Biochemist: A tryptophan in a loop stands out at this site on our target, a bacterial cupin type-2 domain-containing protein.

The target reads: MVIDWSKLPAVPGMRPGSVRRGICADQISAVQIEVAADAEFDGKTHWHEHEQILVVVSGFCKIVIDGQTMTARQGDLVFFPSKSRHAVIGTGPEGCVYYELFAPARPDQLPGWVGSSPLRFD

The starting nanobody reads: ELQLVESGGGLVQAGGSLTVSCAASGSSSRIVFMGWSRQAPGKERELVAEIMRPGITNYADTVKGRFTISRDNAKNTLYLQMNSLKPEDTAMYYCAALTLDLEEPKNHFYWGQGTQVTVSG

The predicted pose of the binder on its target:
């Protein structure tokens, strides 16, 4: 089946100026993140046991993984190992759109979740 | 559509054991997540145990080692075995399920009405 992001509910992303849409299956989940050019970034890293892949669809984003800063651009794929300390810390002048894939799945990112986030902070 | 009915709550002495169950019926959508949450008086609802397909489990730190979640797929029933119960485990226990519609890909959360567990002593 083909996912139509426009038919999924939009919720605020982790930061002001971002929007998240998500879908969750048995073993994997996916979110689309739209980041406005003026989105705010606090640089605060988090970690979780999920392995994560970020795919840049448009624009670019600045990322930190375990203290190393990098820029991911359209078409790049970024892998976040389990328990890595990471964050998206910036974007370009036109913002960005990226997908994030998680294994195991993250139902906590969907509207209607009641409970704590699996995100941990040091 | 999906109906979740909890049962098995009751009064139990500290150090005792209790099993609560949740029967799922209705909707033909795929269930991709089930879990148990609880809400104690004056507190926010918290997730205590979860089970994902294909049977990956996770527990809140406060119940780890004492509670066991399991699912009988044939009966479409979720269980929570609670051992070494403490007064702080007193709460309304809610069953939750997340479905995925395969014809129009979209998720929905469902909640039961809860079953009361009271731990005395």
């Amino acid at each position: 089946m083909v996912i139509d992001w426009s038919k999924l509910p939009a919720v605020p992303g982790m930061r002001p100026g971002s929007v998240r849409r998500g879908i969750c299956a048995d073993q994997i989940s996916a979110v689309q993140i739209e980041v406005a050019a003026d989105a705010e970034f606090d640089g605060k890293t988090h970690w979780h046991e999920h392995e994560q892949i970020l795919v840049v669809v448009s624009g670019f984003c600045k990322i930190v993984i375990d203290g190393q800063t990098m820029t991911a651009r359209q078409g790049d794929l970024v892998f976040f190992p389990s328990k890595s300390r990471h964050a998206v810390i910036g974007t370009g002048p036109e913002g960005c759109v990226y997908y994030e894939l998680f294994a195991p799945a993250r139902p906590d990112q969907l509207p209607g979740w009641v409970g704590s986030s699996p995100l941990r902070f040091d | 559509e999906l109906q979740l009915v909890e049962s098995g709550g009751g009064l139990v002495q500290a150090g005792g054991s209790l099993t609560v169950s949740c029967a799922a019926s209705g909707s033909s959508s795929r269930i991709v997540f089930m879990g148990w949450s609880r809400q104690a008086p004056g507190k926010e609802r918290e997730l205590v145990a979860e089970i994902m397909r294909p049977g990956i489990t996770n527990y809140a730190d406060t119940v780890k080692g004492r509670f066991t979640i399991s699912r009988d797929n044939a009966k479409n029933t979720l269980y929570l075995q609670m051992n070494s119960l403490k007064p702080e485990d007193t709460a309304m226990y809610y069953c939750a399920a997340l479905t995925l519609d395969l014809e129009e890909p979209k998720n929905h959360f469902y909640w039961g009405q809860g079953t009361q567990v009271t731990v005395s002593g």

How are edits judged?

Structural biologist: Every effect comes from a model's rating of a predicted interface, so structures and outcomes alike are computed, not measured. Each round edits the best design so far, the parent. Numbering is sequential along each chain, with no antibody scheme.

Biochemist: The binder's K106, in CDR3, rests against the target's L8. How does K106R alter recognition?

Structural biologist: Predicted recognition is essentially unchanged, so the parent stays. Arginine only grazes the target's K7, L8, P9 and I23, apparently offering little that lysine doesn't.

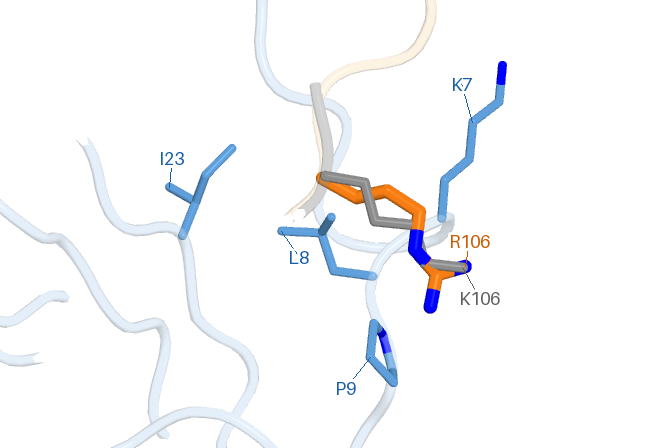
K106R, with the old side chain gray, the new one orange, and target residues K7, L8, P9 and I23 blue. Here and below, any dashes link polar atoms that lie close in one sampled model; the description keeps to bonds found in a majority of the models.

Biochemist: In CDR1, F33 meets the target's P107 and W113. What's F33Y likely to do to binding?

Structural biologist: It's predicted to enhance it, and this becomes the parent. Tyrosine keeps both partners, as aromatic rings suit proline and tryptophan. The binder's K106 gains target P9 while its L47 loses W113, but the contacts don't reveal why the hydroxyl helps.

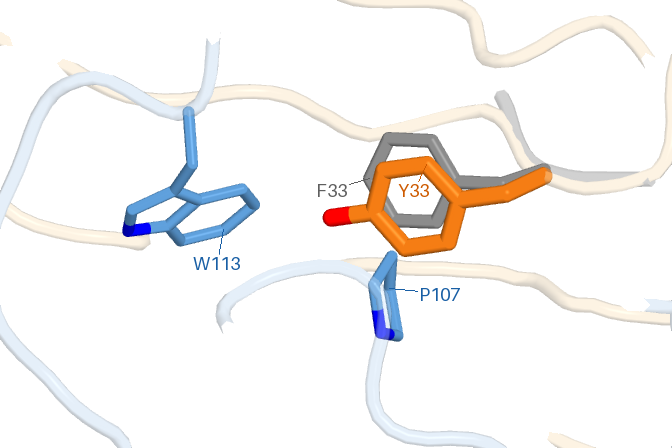
F33Y beside target residues P107 and W113.

Biochemist: CDR2's P54 has no consistent partner in this parent, and K106 touches the target's L8 and P9. Do P54S and K106R make a better binder?

Structural biologist: Yes, in the prediction, and both carry forward. Serine brushes the target's D26 and Q27, and arginine keeps L8 and P9. The binder's M52 and N107 gain target P107 and I23, respectively. Since K106R did little before, removing proline may be what helps, perhaps by relaxing CDR2, but that edit isn't isolated.

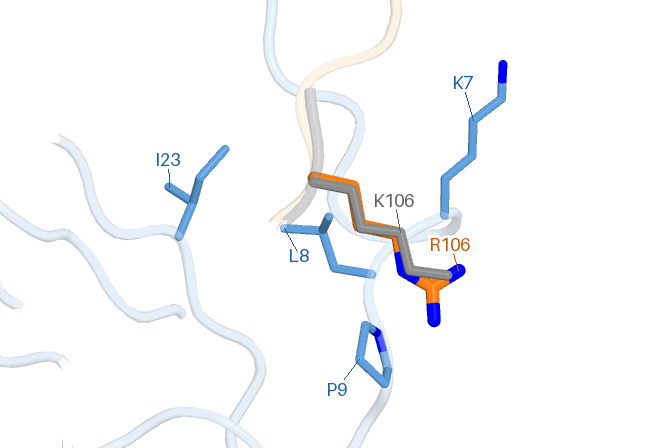
K106R near target residues K7, L8, P9 and I23.

Biochemist: Y33 contacts the target's P107 and W113, and CDR3's F109 covers the target's L110, G112 and W113. If I introduce Y33F and F109D, does binding go down?

Structural biologist: Yes, predicted binding drops sharply, so neither is kept. F33 retains its ring contacts and adds target C24 and A105, but D109 holds only G112. Putting a charge against a hydrophobic patch is probably costly, though an earlier gain is also being reversed.

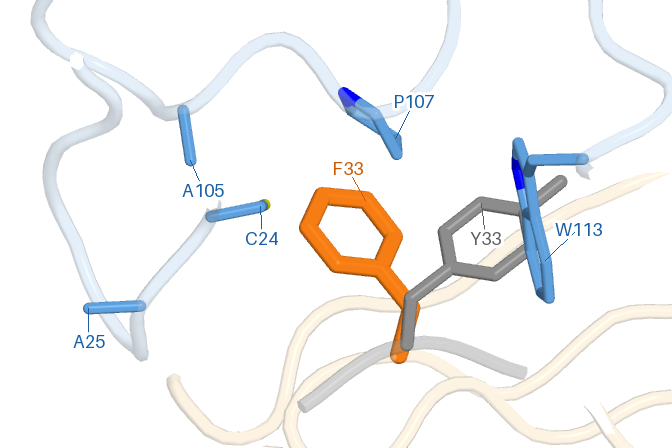
Y33F among target residues C24, A105, P107 and W113.

Biochemist: In CDR3, L102 touches the target's M1. N107 lies against the target's I23, C24 and L110, hydrogen-bonding to the C24 backbone. How do L102F and N107H alter recognition?

Structural biologist: Modelled recognition worsens greatly, and the parent stands. The binder shifts, with F102 spreading onto target I23, C24 and A25, and H107 bonding to the target backbone at P107 and P111 instead. The bulkier pair may not fit the original arrangement.

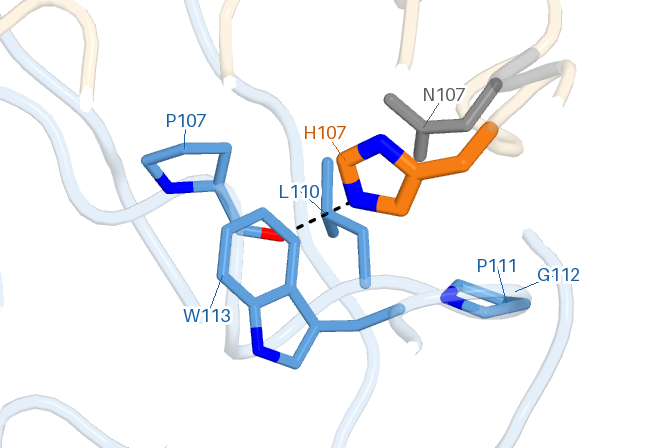
N107H, with the old binder laid onto the new pose, near target residues P107, L110, P111, G112 and W113.

Biochemist: CDR3's L98 sits against the target's C24 and P107, and R106 against its L8 and P9. What are L98K and R106F likely to do to binding?

Structural biologist: Diminish it severely, by prediction, so both are dropped. K98 reaches only target L110, while F106 meets target K7 and L8. I suspect lysine's charge is unwelcome in leucine's nonpolar niche, although either edit could contribute.

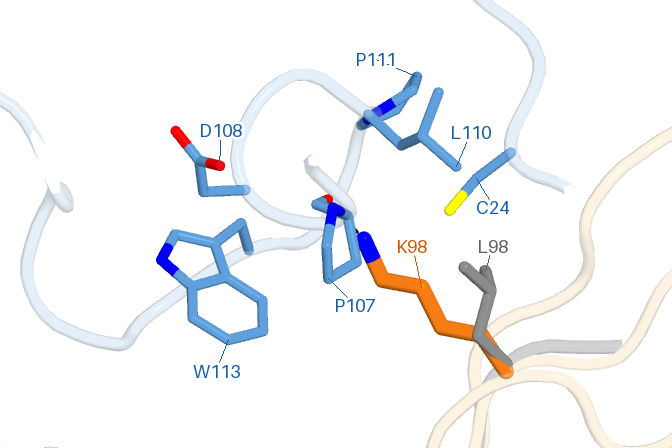
L98K amid target residues including C24, P107, L110 and W113.

Biochemist: P105 in CDR3 touches the target's M1 and I3. Does P105A make this a better binder?

Structural biologist: No, it's predicted to be about the same, and the parent remains. Alanine keeps M1 and loses I3, suggesting that neither that contact nor proline's rigidity matters much.

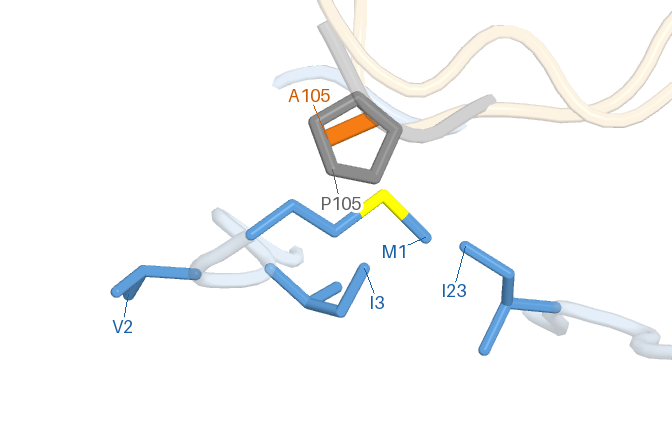
P105A beside target residues M1, V2, I3 and I23.

Biochemist: The binder's S54 skims the target's D26 and Q27. If I introduce S54G, does binding go down?

Structural biologist: No, computed binding holds steady, and serine stays. Glycine skims the same pair, so the hydroxyl seems dispensable. The binder's framework W111 gains a hydrogen bond to the target's G112 backbone, without evident benefit.

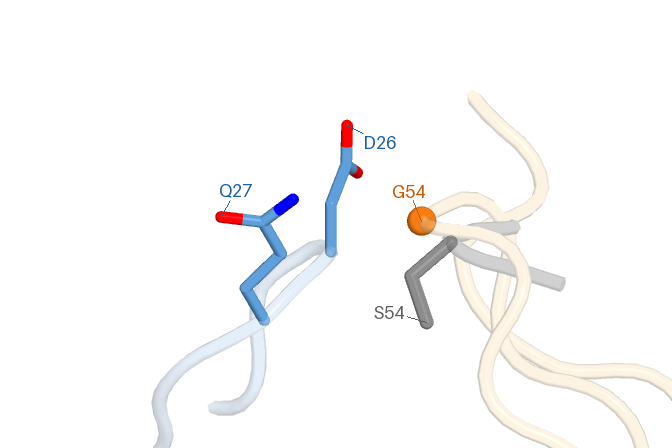
S54G near target residues D26 and Q27.

Biochemist: CDR1's V32 nestles against the target's C24 and A25. How does V32L alter recognition?

Structural biologist: Recognition is predicted to worsen, so valine stays. Leucine adds target D26, but the binder's Y33, R45 and R53 lose target P107, V114 and D26, respectively. The longer side chain may nudge the interface out of register.

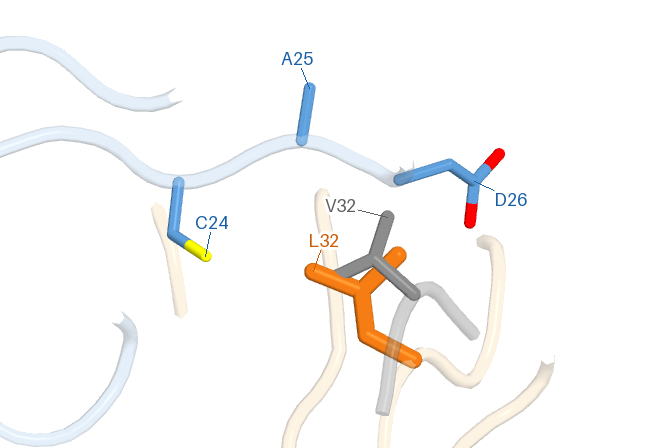
V32L against target residues C24, A25 and D26.

Biochemist: S54 lightly touches the target's D26 and Q27, and R106 lies along its L8 and P9. What are S54G and R106E likely to do?

Structural biologist: Next to nothing, the model suggests, so the parent is unchanged. Both positions keep their partners. Tolerating a charge reversal suggests that position 106 makes contact mainly through its hydrocarbon stem.

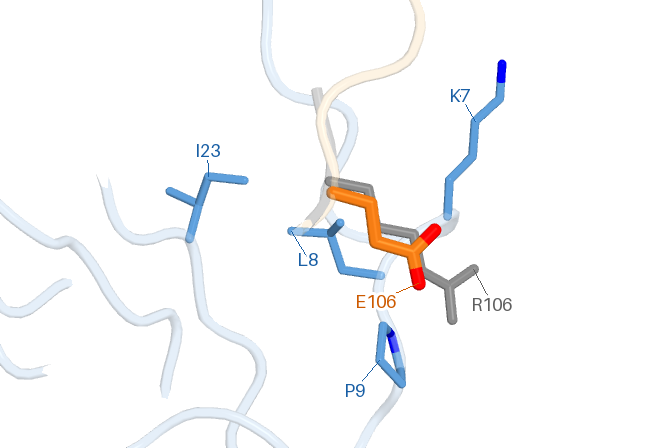
R106E beside target residues K7, L8, P9 and I23.

Biochemist: L98 bridges the target's C24 and P107, and L102 meets its M1. Do L98I and L102W make a better binder?

Structural biologist: No, a worse one in the prediction, and neither carries forward. W102 still meets M1, but I98 switches to target L110 and W113. Branching nearer the backbone may spoil leucine's fit, though tryptophan's bulk could also matter.

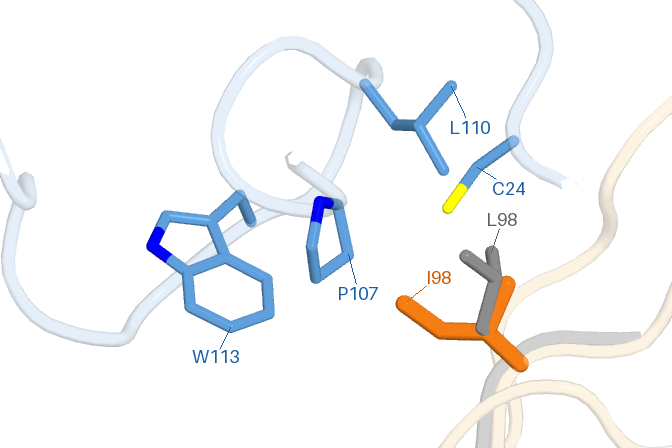
L98I among target residues C24, P107, L110 and W113.

Biochemist: CDR3's L100 leans on the target's I23 and A25. If I introduce L100V, does binding go down?

Structural biologist: Yes, modelled binding drops, so leucine stays. Valine loses both partners and only grazes target C24. It is probably too short for this hydrophobic patch.

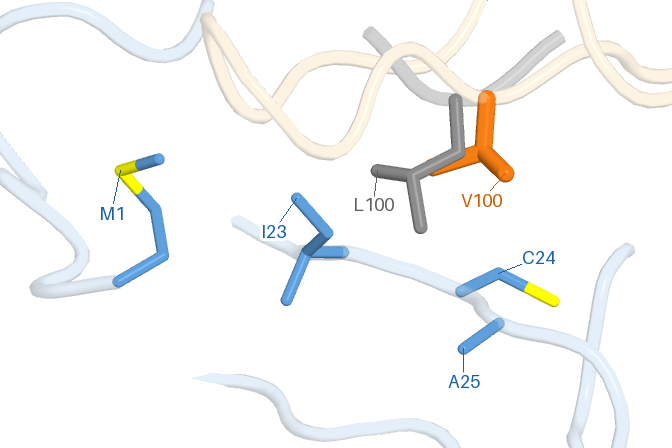
L100V near target residues M1, I23, C24 and A25.

Biochemist: Back to L102, against the target's M1. How does L102M alter recognition?

Structural biologist: Computed recognition is much the same, and the parent holds. Methionine keeps that contact, so another flexible nonpolar side chain of similar size seems to serve equally well.

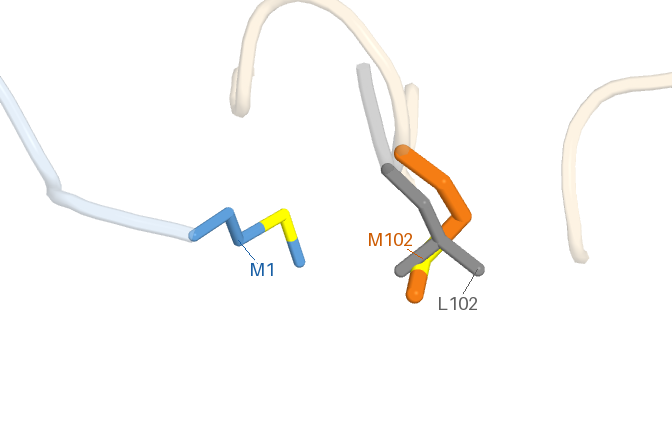
L102M beside target residue M1.

Biochemist: CDR1's R30 forms a salt bridge with the target's D26, while L98 contacts its C24 and P107. What are R30Y and L98V likely to do to binding?

Structural biologist: They're expected to diminish it greatly, and both are discarded. Y30 scarcely reaches D26, and V98 merely brushes target L110 and W113. Losing the charge pair and the hydrophobic fit together probably explains it, but I can't apportion the cost.

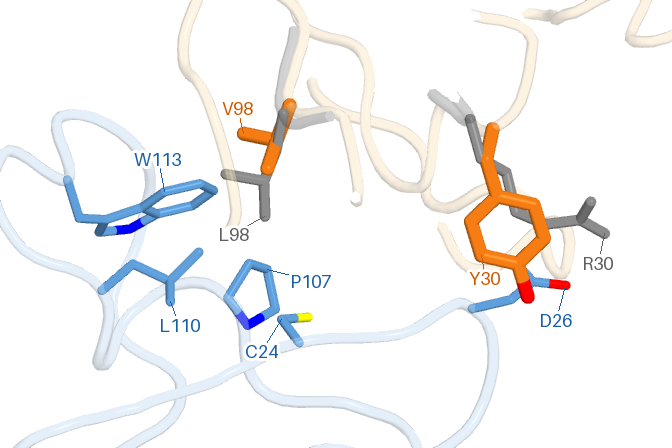
R30Y and L98V with target residues C24, D26, P107, L110 and W113.

Biochemist: In CDR2, R53 contacts the target's D26, and S54 sits at the edge of D26 and Q27. Do R53K and S54T make a better binder?

Structural biologist: No, it's predicted to be worse, so the parent stays. Lysine keeps D26 and threonine engages both residues more fully, while the binder's F109 loses target L110. The local contacts don't explain the decline.

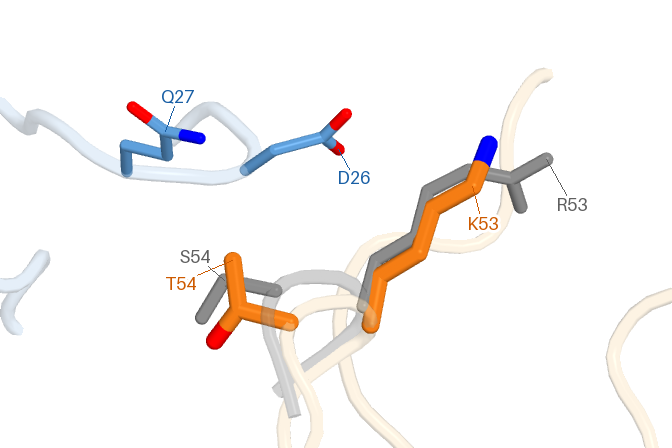
R53K and S54T beside target residues D26 and Q27.

Biochemist: CDR2's I56 touches the target's P104, and the binder's P105 touches target M1 and I3. If I introduce I56Y and P105A, does binding go down?

Structural biologist: No, predicted binding goes up, and both are kept. Y56 retains P104, and the new alanine retains only M1. In the binder's framework, R45 gains a backbone-to-backbone hydrogen bond with target S116, and W111 bonds to the target's G112 backbone. P105A alone was neutral, which points to tyrosine, perhaps laying its ring against proline, or to the combination.

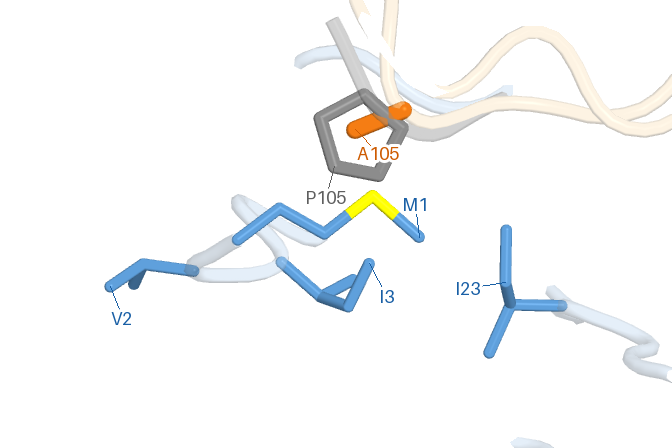
P105A near target residues M1, V2, I3 and I23.

Biochemist: Which design comes out best overall?

Structural biologist: That one, carrying F33Y, P54S, I56Y, P105A and K106R. It's predicted to be far better than the start, with a confidently modelled interface.

Its sequence is: ELQLVESGGGLVQAGGSLTVSCAASGSSSRIVYMGWSRQAPGKERELVAEIMRSGYTNYADTVKGRFTISRDNAKNTLYLQMNSLKPEDTAMYYCAALTLDLEEARNHFYWGQGTQVTVSG

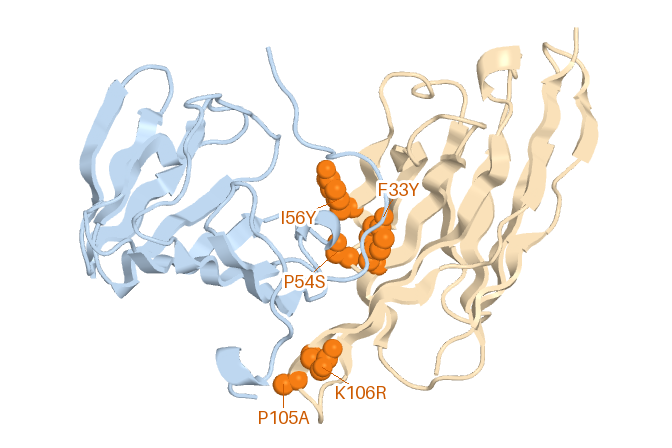
The whole final complex, with the target pale blue, the binder pale orange, and side chains that differ from the start as orange spheres.

Biochemist: So what does this target want from a binder?

Structural biologist: The predictions favor aromatic rings along the target's loop region around W113: tyrosine at binder position 33 against P107 and W113, phenylalanine at 109 over L110 and W113, and probably tyrosine at 56 against P104. They also favor closely sized aliphatic residues, the binder's V32, L98 and L100, across target I23 to A25.

Among polar contacts, they favor keeping the binder's R30 and R53 beside target D26, and its N107 bonded to the target's C24 backbone, although that evidence comes from paired edits. Other binder positions are more forgiving: 54 takes serine or glycine, 102 leucine or methionine, 105 proline or alanine, and 106 either charge.

They argue against lengthening 32 or shortening 100 and, less directly, against charge at 98 or 109, or isoleucine or valine at 98. Extra contacts alone don't ensure better predicted binding, especially when neighbouring residues lose theirs.